# Side-chain swaps in a minibinder against stress response protein NhaX

The starting design was an 87-residue minibinder that laid its first helix, its second strand and nearby loops against stress response protein NhaX from Pectinidae. Every structure and binding effect described here was a computational prediction, and none was measured.

Target sequence: MVVLICMDGSKHSDYALKYYRDHIHQQSNRVYVVHCAHYHTEHWQTFSMTPADSAVLQSMIDKDIERISKVVTHLKATIDDLQLTAEIIKVHGNPGHALVEKSKTIGASMIVVGSRGVGTVRRTFLGSVSDYLVHHAHMPVLVCKHPQDI

Starting binder sequence: MPRRGRRRVELVILAPGPDDYAEAIELLREALRVLGDRARGFRVEFRGGRTIFRLTYEVDPESEEDRRVYRMMREIEERNRRLLRRR

Predicted structure:
């Protein structure tokens, strides 16, 4: 079966992947680790550019690419530590919507996502994402709560 | 022709869905590096679920180097189109 694992590099998404590996995974499963990467394209726009403006634009693009690359490096390390074979996919846009659309495109049978962290709304990226997925995904969603949050 | 001046041209790069964005941004990054001081403007548009990157630049048609730069921009745009056709 095809499994979509939602990951953002947090301890919560790392736990969700580990729970999947330990309790659900079978060798015949095709695993996709999907990260919703945020590129700050709203900051890149310029109507008129001097050479200095072009250098600033290049720097802004490079910084966003580097930030996202660090997350992907963490995901690769986490996957390797768990001895999984998985493909990493980056998507952009509203995280819940992009993840639902990607789950349909790859024909996922299941979505795995971490829950909100310590229960504060200010800090949990995956809280709003997991809520959206439960309401809108077209396949079963496994929401993994980190042990320290129970 | 004695009245030829620098021409303003537009490079268009498309990302039709959420998983095409990273590849489109890598093409944009390559284009900016090649253009250097020739870049004049950049816009991001969202139309019908697609993201469109529009990069304007200037070239001198009498310059061999600038003609080469123009051909490289056309190649980047064609690479973008070929990747989109696989969808």
């Amino acid at each position: 079966m095809v499994v979509l694992i939602c990951m953002d590099g947090s301890k919560h998404s790392d736990y969700a992947l580990k729970y999947y590996r330990d309790h659900i995974h079978q060798q015949s499963n095709r695993v996709y680790v999907v990260h919703c990467a945020h590129y700050h394209t709203e900051h890149w726009q310029t109507f008129s550019m001097t050479p200095a403006d072009s250098a600033v634009l290049q720097s802004m693009i490079d910084k966003d690419i580097e930030r996202i690359s660090k997350v992907v490096t963490h995901l690769k390390a986490t996957i390797d530590d768990l001895q999984l074979t998985a493909e990493i996919i980056k998507v952009h846009g509203n995280p819940g919507h992009a993840l639902v659309e990607k789950s349909k495109t790859i024909g996922a049978s299941m979505i795995v996502v971490g829950s909100r962290g310590v229960g504060t709304v200010r800090r949990t990226f995956l809280g709003s994402v997991s809520d959206y997925l439960v309401h809108h995904a077209h396949m079963p969603v496994l929401v993994c709560k980190h042990p320290q949050d129970i | 022709m004695p009245r030829r001046g620098r021409r303003r041209v537009e490079l268009v790069i498309l990302a039709p869905g959420p998983d095409d964005y990273a590849e489109a941004i890598e093409l944009l990054r390559e284009a900016l590096r090649v253009l250097g001081d020739r870049a004049r403007g950049f816009r991001v548009e969202f139309r019908g679920g697609r993201t469109i990157f529009r990069l304007t630049y200037e070239v001198d048609p009498e310059s061999e180097e600038d003609r080469r730069v123009y051909r490289m921009m056309r190649e980047i745009e064609e690479r973008n189109r070929r990747l989109l056709r696989r969808r």

Along the binder's helix, Tyr21, Ile25, Leu28 and Leu32 covered a largely hydrophobic target surface that included Tyr39, Trp44, Leu57, Ile61 and Ile65. The binder's strand ran beside a target loop, with backbone hydrogen bonds from Arg40 to target Met49 and from Phe42 to target Thr46. Salt bridges joined binder Asp19 to target Lys102 and binder Arg29 to target Asp62.

Each variant was made from, and compared with, the parent sequence, meaning the best design up to that point. All swaps were in the binder.

## Gly36 to Leu and Ala39 to His

Due to these swaps, the predicted interaction was severely undermined. Both small loop residues had grazed target Ser54, and Ala39 also Met49. The variant could not be placed reliably on the target. The loop may have lacked room for this pair, though neither swap could be blamed alone.

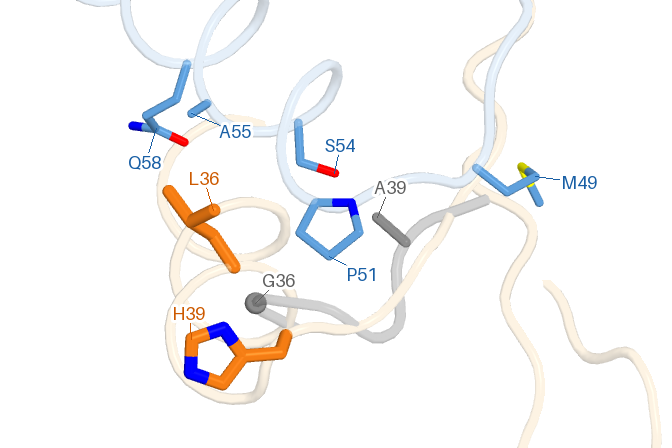
Gly36 to Leu and Ala39 to His near target Met49, Pro51 and Ser54, with old side chains gray, new ones orange and target residues blue. Here and below, any dashes link polar atoms that lie close in one sampled model; a bond that most other predictions lack is treated as absent in the text.

## Phe42 to Lys

For this strand swap, the predicted outcome was a loss of affinity. Phe42 had rested on target Trp44 and Leu57. Lysine instead hydrogen-bonded to the backbone of target Gln45 and Phe47 and lay against Phe47 and Met49. The binder shifted: Asp19 traded target Lys102 for Lys90, and although the helix found some new contacts, Leu28 and Leu32 came off target Ile61 and Leu57. The phenyl ring probably helped anchor the original arrangement.

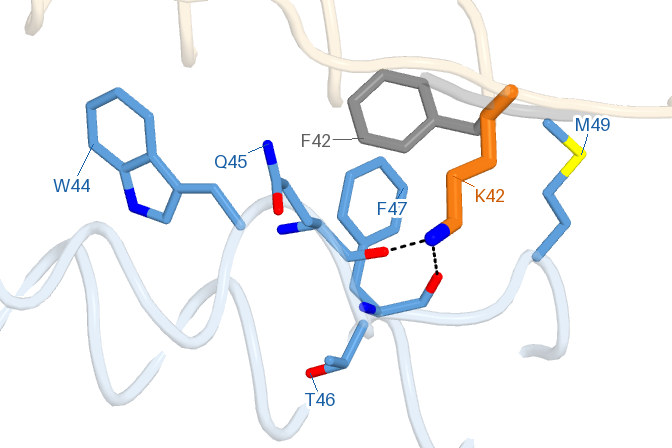
Phe42 to Lys beside target Trp44, Gln45, Phe47 and Met49, with the old binder laid onto the new pose.

## Tyr21 to Arg and Arg40 to Tyr

With these swaps, the variant was predicted to bind far less well than the parent sequence. Tyr21 had covered target Tyr39, Thr41 and His92, while Arg40 had bonded through its backbone to target Met49. No dependable binding mode emerged afterward. Replacing a well-packed ring with a flexible, charged chain was a plausible cause, but position 40 could also have contributed.

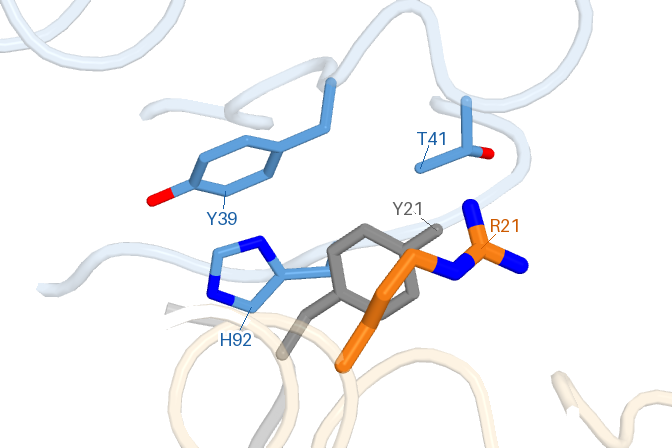
Tyr21 to Arg beside target Tyr39, Thr41 and His92.

## Gly36 to Pro and Asp37 to Ser

This variant lost predicted affinity. Proline took over the packing against target Pro51 that Asp37 had supplied, while serine only brushed that residue. Farther away, binder Leu28 lost contact with target Trp44. A stiffer loop might have disturbed the seating of the helix, although the two swaps were not separated.

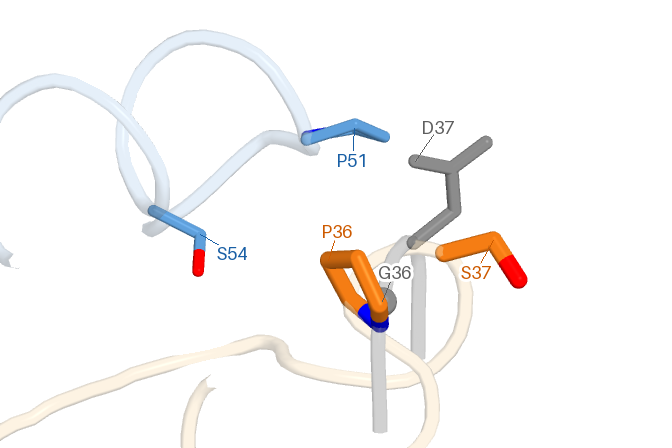
Gly36 to Pro and Asp37 to Ser near target Pro51 and Ser54, with the old binder superimposed on the new pose.

## Phe42 to Tyr

Adding this one hydroxyl greatly weakened the modelled interaction. Where phenylalanine had nestled against target Trp44 and Leu57, tyrosine left the binder without a trustworthy placement. Together with the lysine result, this suggested a site that suited a nonpolar ring, since burying a hydroxyl is costly without space and a hydrogen-bond partner.

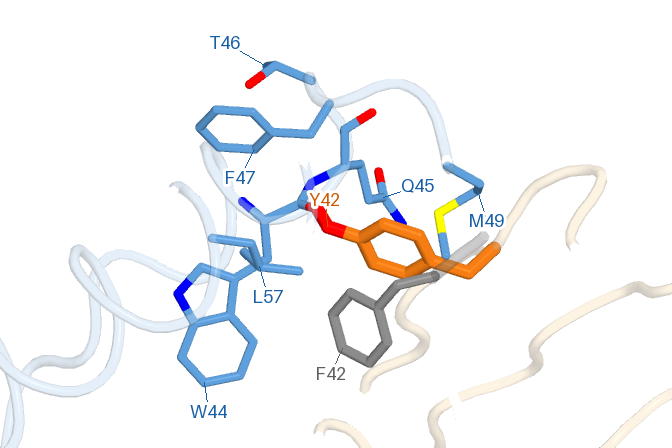
Phe42 to Tyr among target Trp44, Thr46, Met49 and Leu57.

## Leu32 to Ile

The computed outcome of this swap was a loss of affinity. Leu32 had leaned on Leu57 and Gln58 in a target helix, and the variant's position was too uncertain to show new contacts. Isoleucine branches closer to the backbone, which may have fitted poorly in this particular parent sequence.

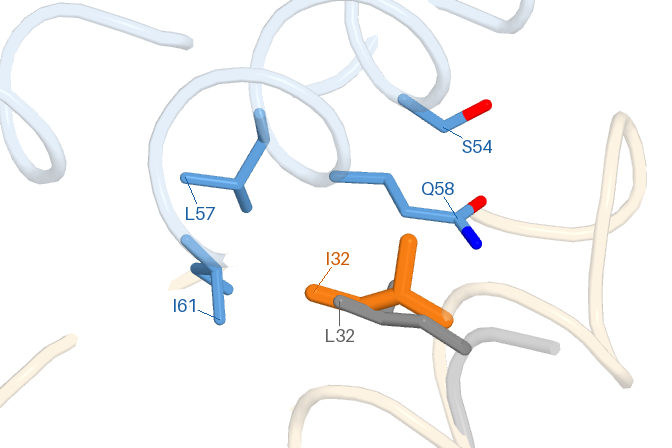
Leu32 to Ile facing target Ser54, Leu57, Gln58 and Ile61.

## Pro18 to Asn

With asparagine in this loop, the variant ranked above the parent sequence in predicted binding. Proline had pressed against target Val91 and His92, whereas asparagine only skimmed those residues, Ala98 and Glu101. These lighter contacts did not explain the gain, though a more flexible, polar residue may have suited the edge of the interface. Asn18 was carried forward.

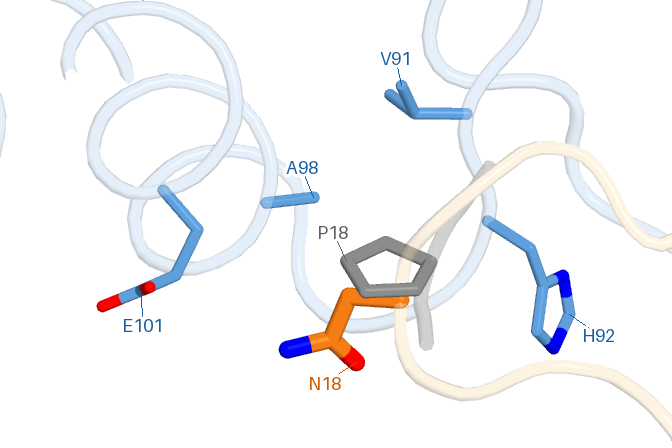
Pro18 to Asn near target Val91, His92, Ala98 and Glu101.

## Ala39 to Arg and Phe46 to Asn

This variant roughly matched the parent sequence in predicted affinity and was not kept. Arginine went beyond alanine's light contacts to hydrogen-bond with target Ser54 and Gln58. Asn46 grazed target Gln45, where Phe46 had had no steady partner. Meanwhile, binder Asp37 left target Pro51, and binder Arg40 lost its backbone bond to target Met49, so gains and losses may have cancelled.

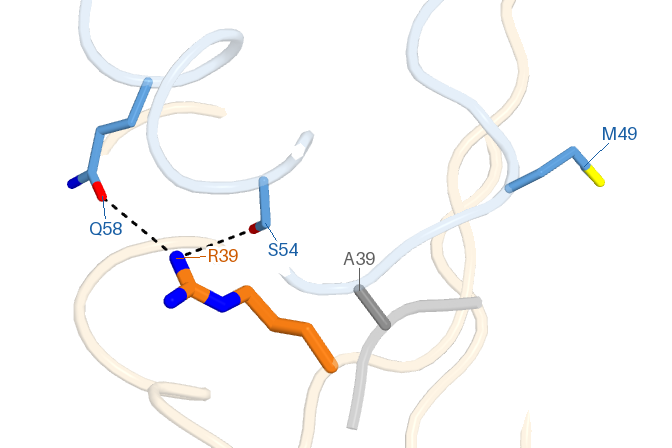
Ala39 to Arg beside target Met49, Ser54 and Gln58.

## Arg29 to Trp

Owing to this helix swap, the predicted interaction was weakened. Arginine had formed a salt bridge with target Asp62 and lain along Ile65. Tryptophan packed against target Ile61 and Asp62 and donated a hydrogen bond to the latter. Its bulky, rigid ring was perhaps an awkward neighbor for that acidic part of the target helix.

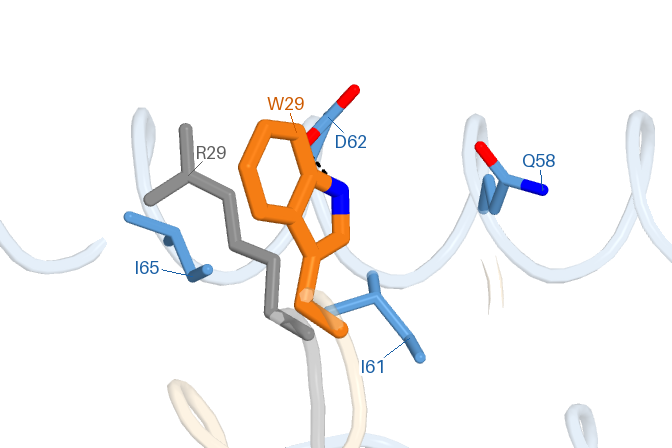
Arg29 to Trp facing target Ile61, Asp62 and Ile65.

## Leu28 to Val

For this swap, the prediction was essentially no change in affinity. Leucine had reached target Trp44 and Ile61, while the shorter valine kept only a faint contact with Ile61. That packing apparently contributed little. The parent sequence retained Leu28.

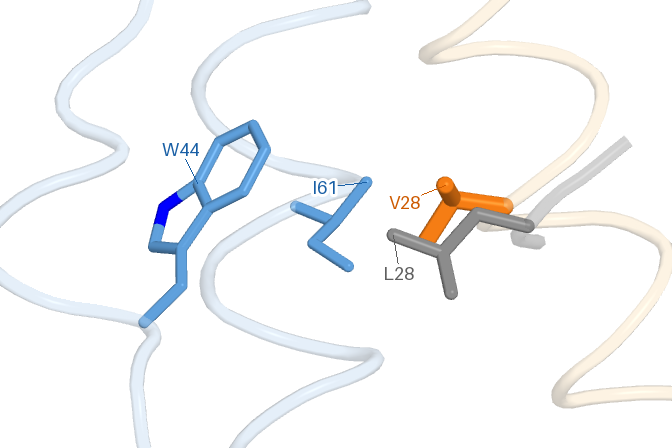
Leu28 to Val near target Trp44 and Ile61.

## Phe53 to Met

With methionine in the third strand, the variant was expected to bind about as well as the parent sequence. Phe53 had sat against target Thr41 and Trp44, and methionine made no lasting contact with the target. The ring therefore seemed dispensable, but with nothing gained it stayed.

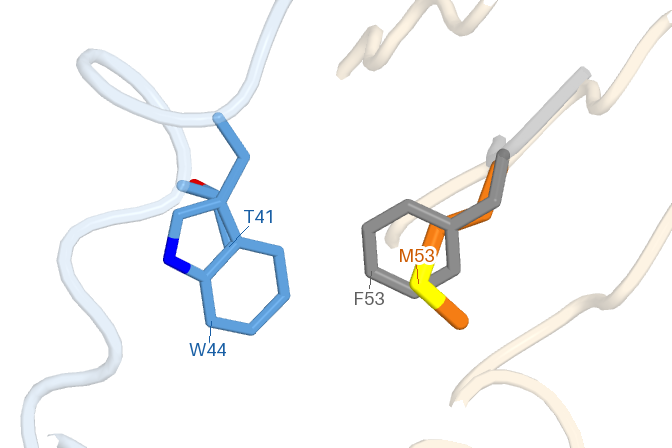
Phe53 to Met near target Thr41 and Trp44.

## Ala22 to Gly and Ile25 to Val

This variant gained predicted affinity. Valine kept isoleucine's contacts with target Tyr39, Trp44 and Ile65. Alanine had lightly touched target Tyr39 and Lys90, and glycine brushed only Tyr39. Trimming the helix face may have let it settle more comfortably, but the contacts showed no clear cause and neither swap was tested alone. Both entered the parent sequence.

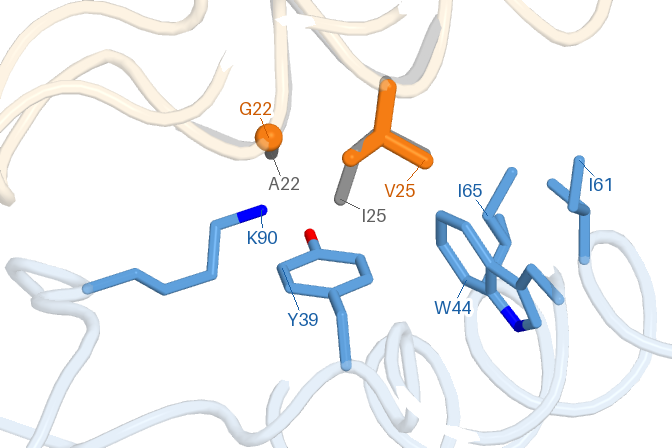
Ala22 to Gly and Ile25 to Val near target Tyr39, Trp44, Ile65 and Lys90.

## Ala39 to Val

This loop swap undermined the modelled interaction. Alanine by now rested on target Met49, and valine did the same, so the contacts left the loss unexplained. Branching next to the backbone may have strained the loop.

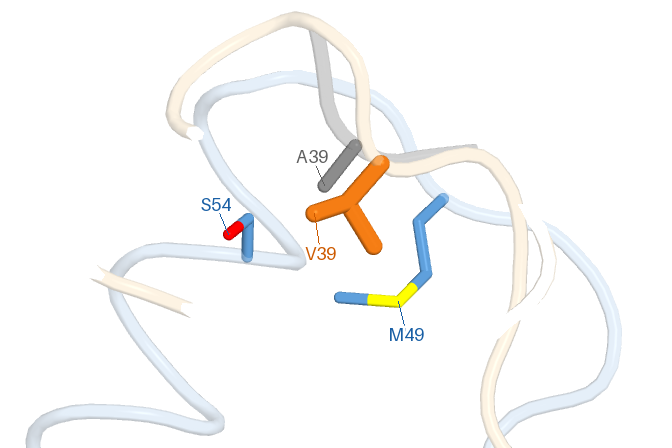
Ala39 to Val beside target Met49 and Ser54.

## Arg29 to Ser

Here the predicted outcome was a gain of affinity. Arginine's salt bridge to target Asp62 and its packing against Ile61 and Ile65 gave way to serine hydrogen bonds with Gln58 and Asp62, plus a backbone hydrogen bond to Gln58. On the binder's strand, Phe42 gained target Met49 and Phe46 gained target Thr41, while in the helix Leu28 lost target Trp44.

Set beside the tryptophan result, this suggested that a small polar residue let the two helices meet more favorably than a large one, even at the price of a salt bridge. Ser29 was carried forward.

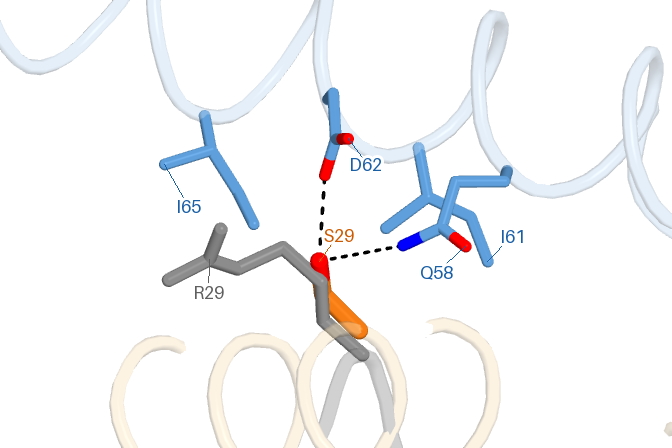
Arg29 to Ser facing target Gln58, Ile61, Asp62 and Ile65.

## Arg33 to Tyr

With tyrosine here, the variant fell far below the parent sequence in predicted binding. Arg33 had made a backbone hydrogen bond to target Gln58. The binder now adopted a different pose, with Tyr33 against target His92 and Gly93 and its backbone bond going to His92. The ring may have been incompatible with the earlier seating, although the old contact did not show why.

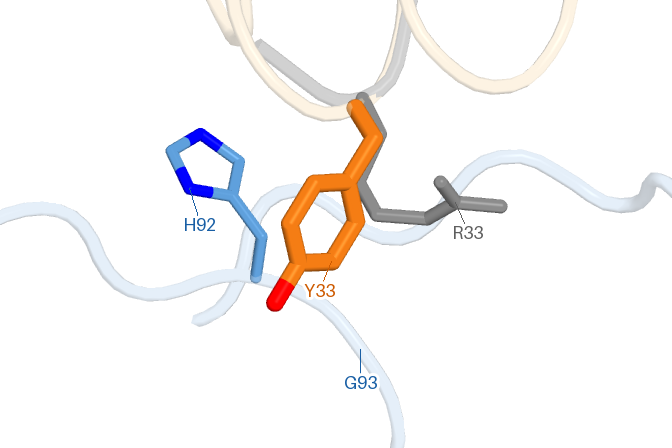
Arg33 to Tyr near target His92 and Gly93, with the old binder overlaid on the new pose.

## Tyr21 to Leu and Val25 to Ile

This variant showed a loss of computed affinity. Leucine still met target Tyr39 and His92 but could not replace tyrosine's hydrogen bond to Thr41. Isoleucine touched the same target residues as valine. Elsewhere, binder Val44 lost target Thr41, and binder Asn18 settled against target His92. The missing phenol, the restored bulk at position 25, or both could have been responsible.

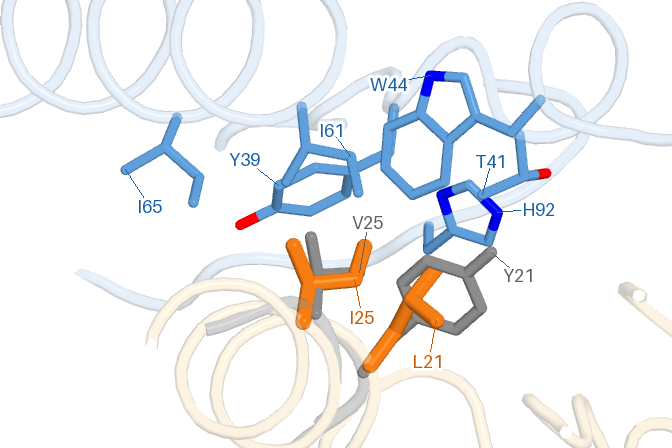
Tyr21 to Leu and Val25 to Ile among target Tyr39, Thr41, Trp44, Ile65 and His92.

## Leu32 to Ile in the Ser29 parent sequence

This time the swap left the predicted interaction essentially undisturbed, and it was not adopted. Isoleucine preserved leucine's packing against target Leu57 and Gln58. Its earlier cost thus seemed to depend on the surrounding sequence, which had since changed at positions 18, 22, 25 and 29.

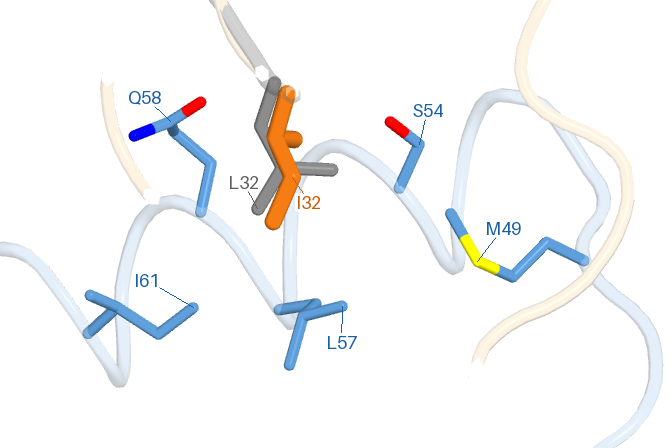
Leu32 to Ile near target Met49, Leu57, Gln58 and Ile61.

## The resulting design and what the target favored

The best design combined Pro18 to Asn, Ala22 to Gly, Ile25 to Val and Arg29 to Ser. It ranked far above the starting design in predicted binding, and its interface was modelled with confidence.

Final binder sequence: MPRRGRRRVELVILAPGNDDYGEAVELLSEALRVLGDRARGFRVEFRGGRTIFRLTYEVDPESEEDRRVYRMMREIEERNRRLLRRR

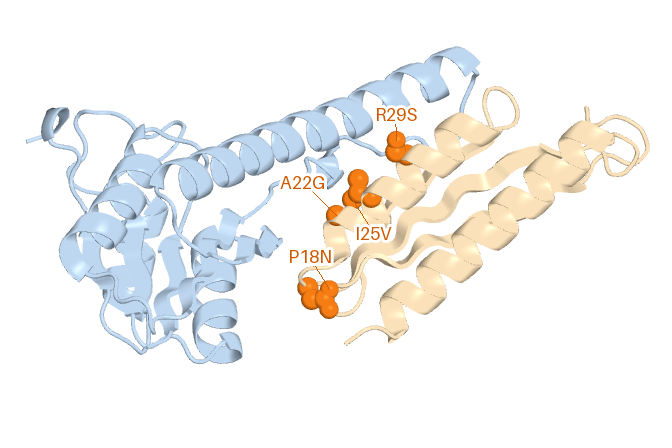
The whole final complex, with the target pale blue, the binder pale orange and side chains that differ from the start as orange spheres.

The predictions favored a binder with a strand bonded to the backbone of target Thr46 and Met49 and a nonpolar ring, Phe42, against target Trp44, Met49 and Leu57. On the binder's helix, they favored a small hydrogen-bonding residue at position 29, facing target Gln58 and Asp62, with aliphatic side chains at 25 and 32. Tyr21 and the compact Gly22 and Val25 were also preferred, though only paired swaps supported them. In the preceding loop, asparagine outperformed proline at 18, and Asp19 kept its salt bridge to target Lys102. Binder positions 28 and 53 tolerated smaller hydrophobic residues.

The predictions disfavored lysine or tyrosine at binder position 42, tryptophan at 29, tyrosine at 33, valine at 39 and both loop variants that replaced Gly36. Overall, they favored preserving the aromatic anchor on the strand while trimming the helix face, and no variant that added bulk improved predicted binding.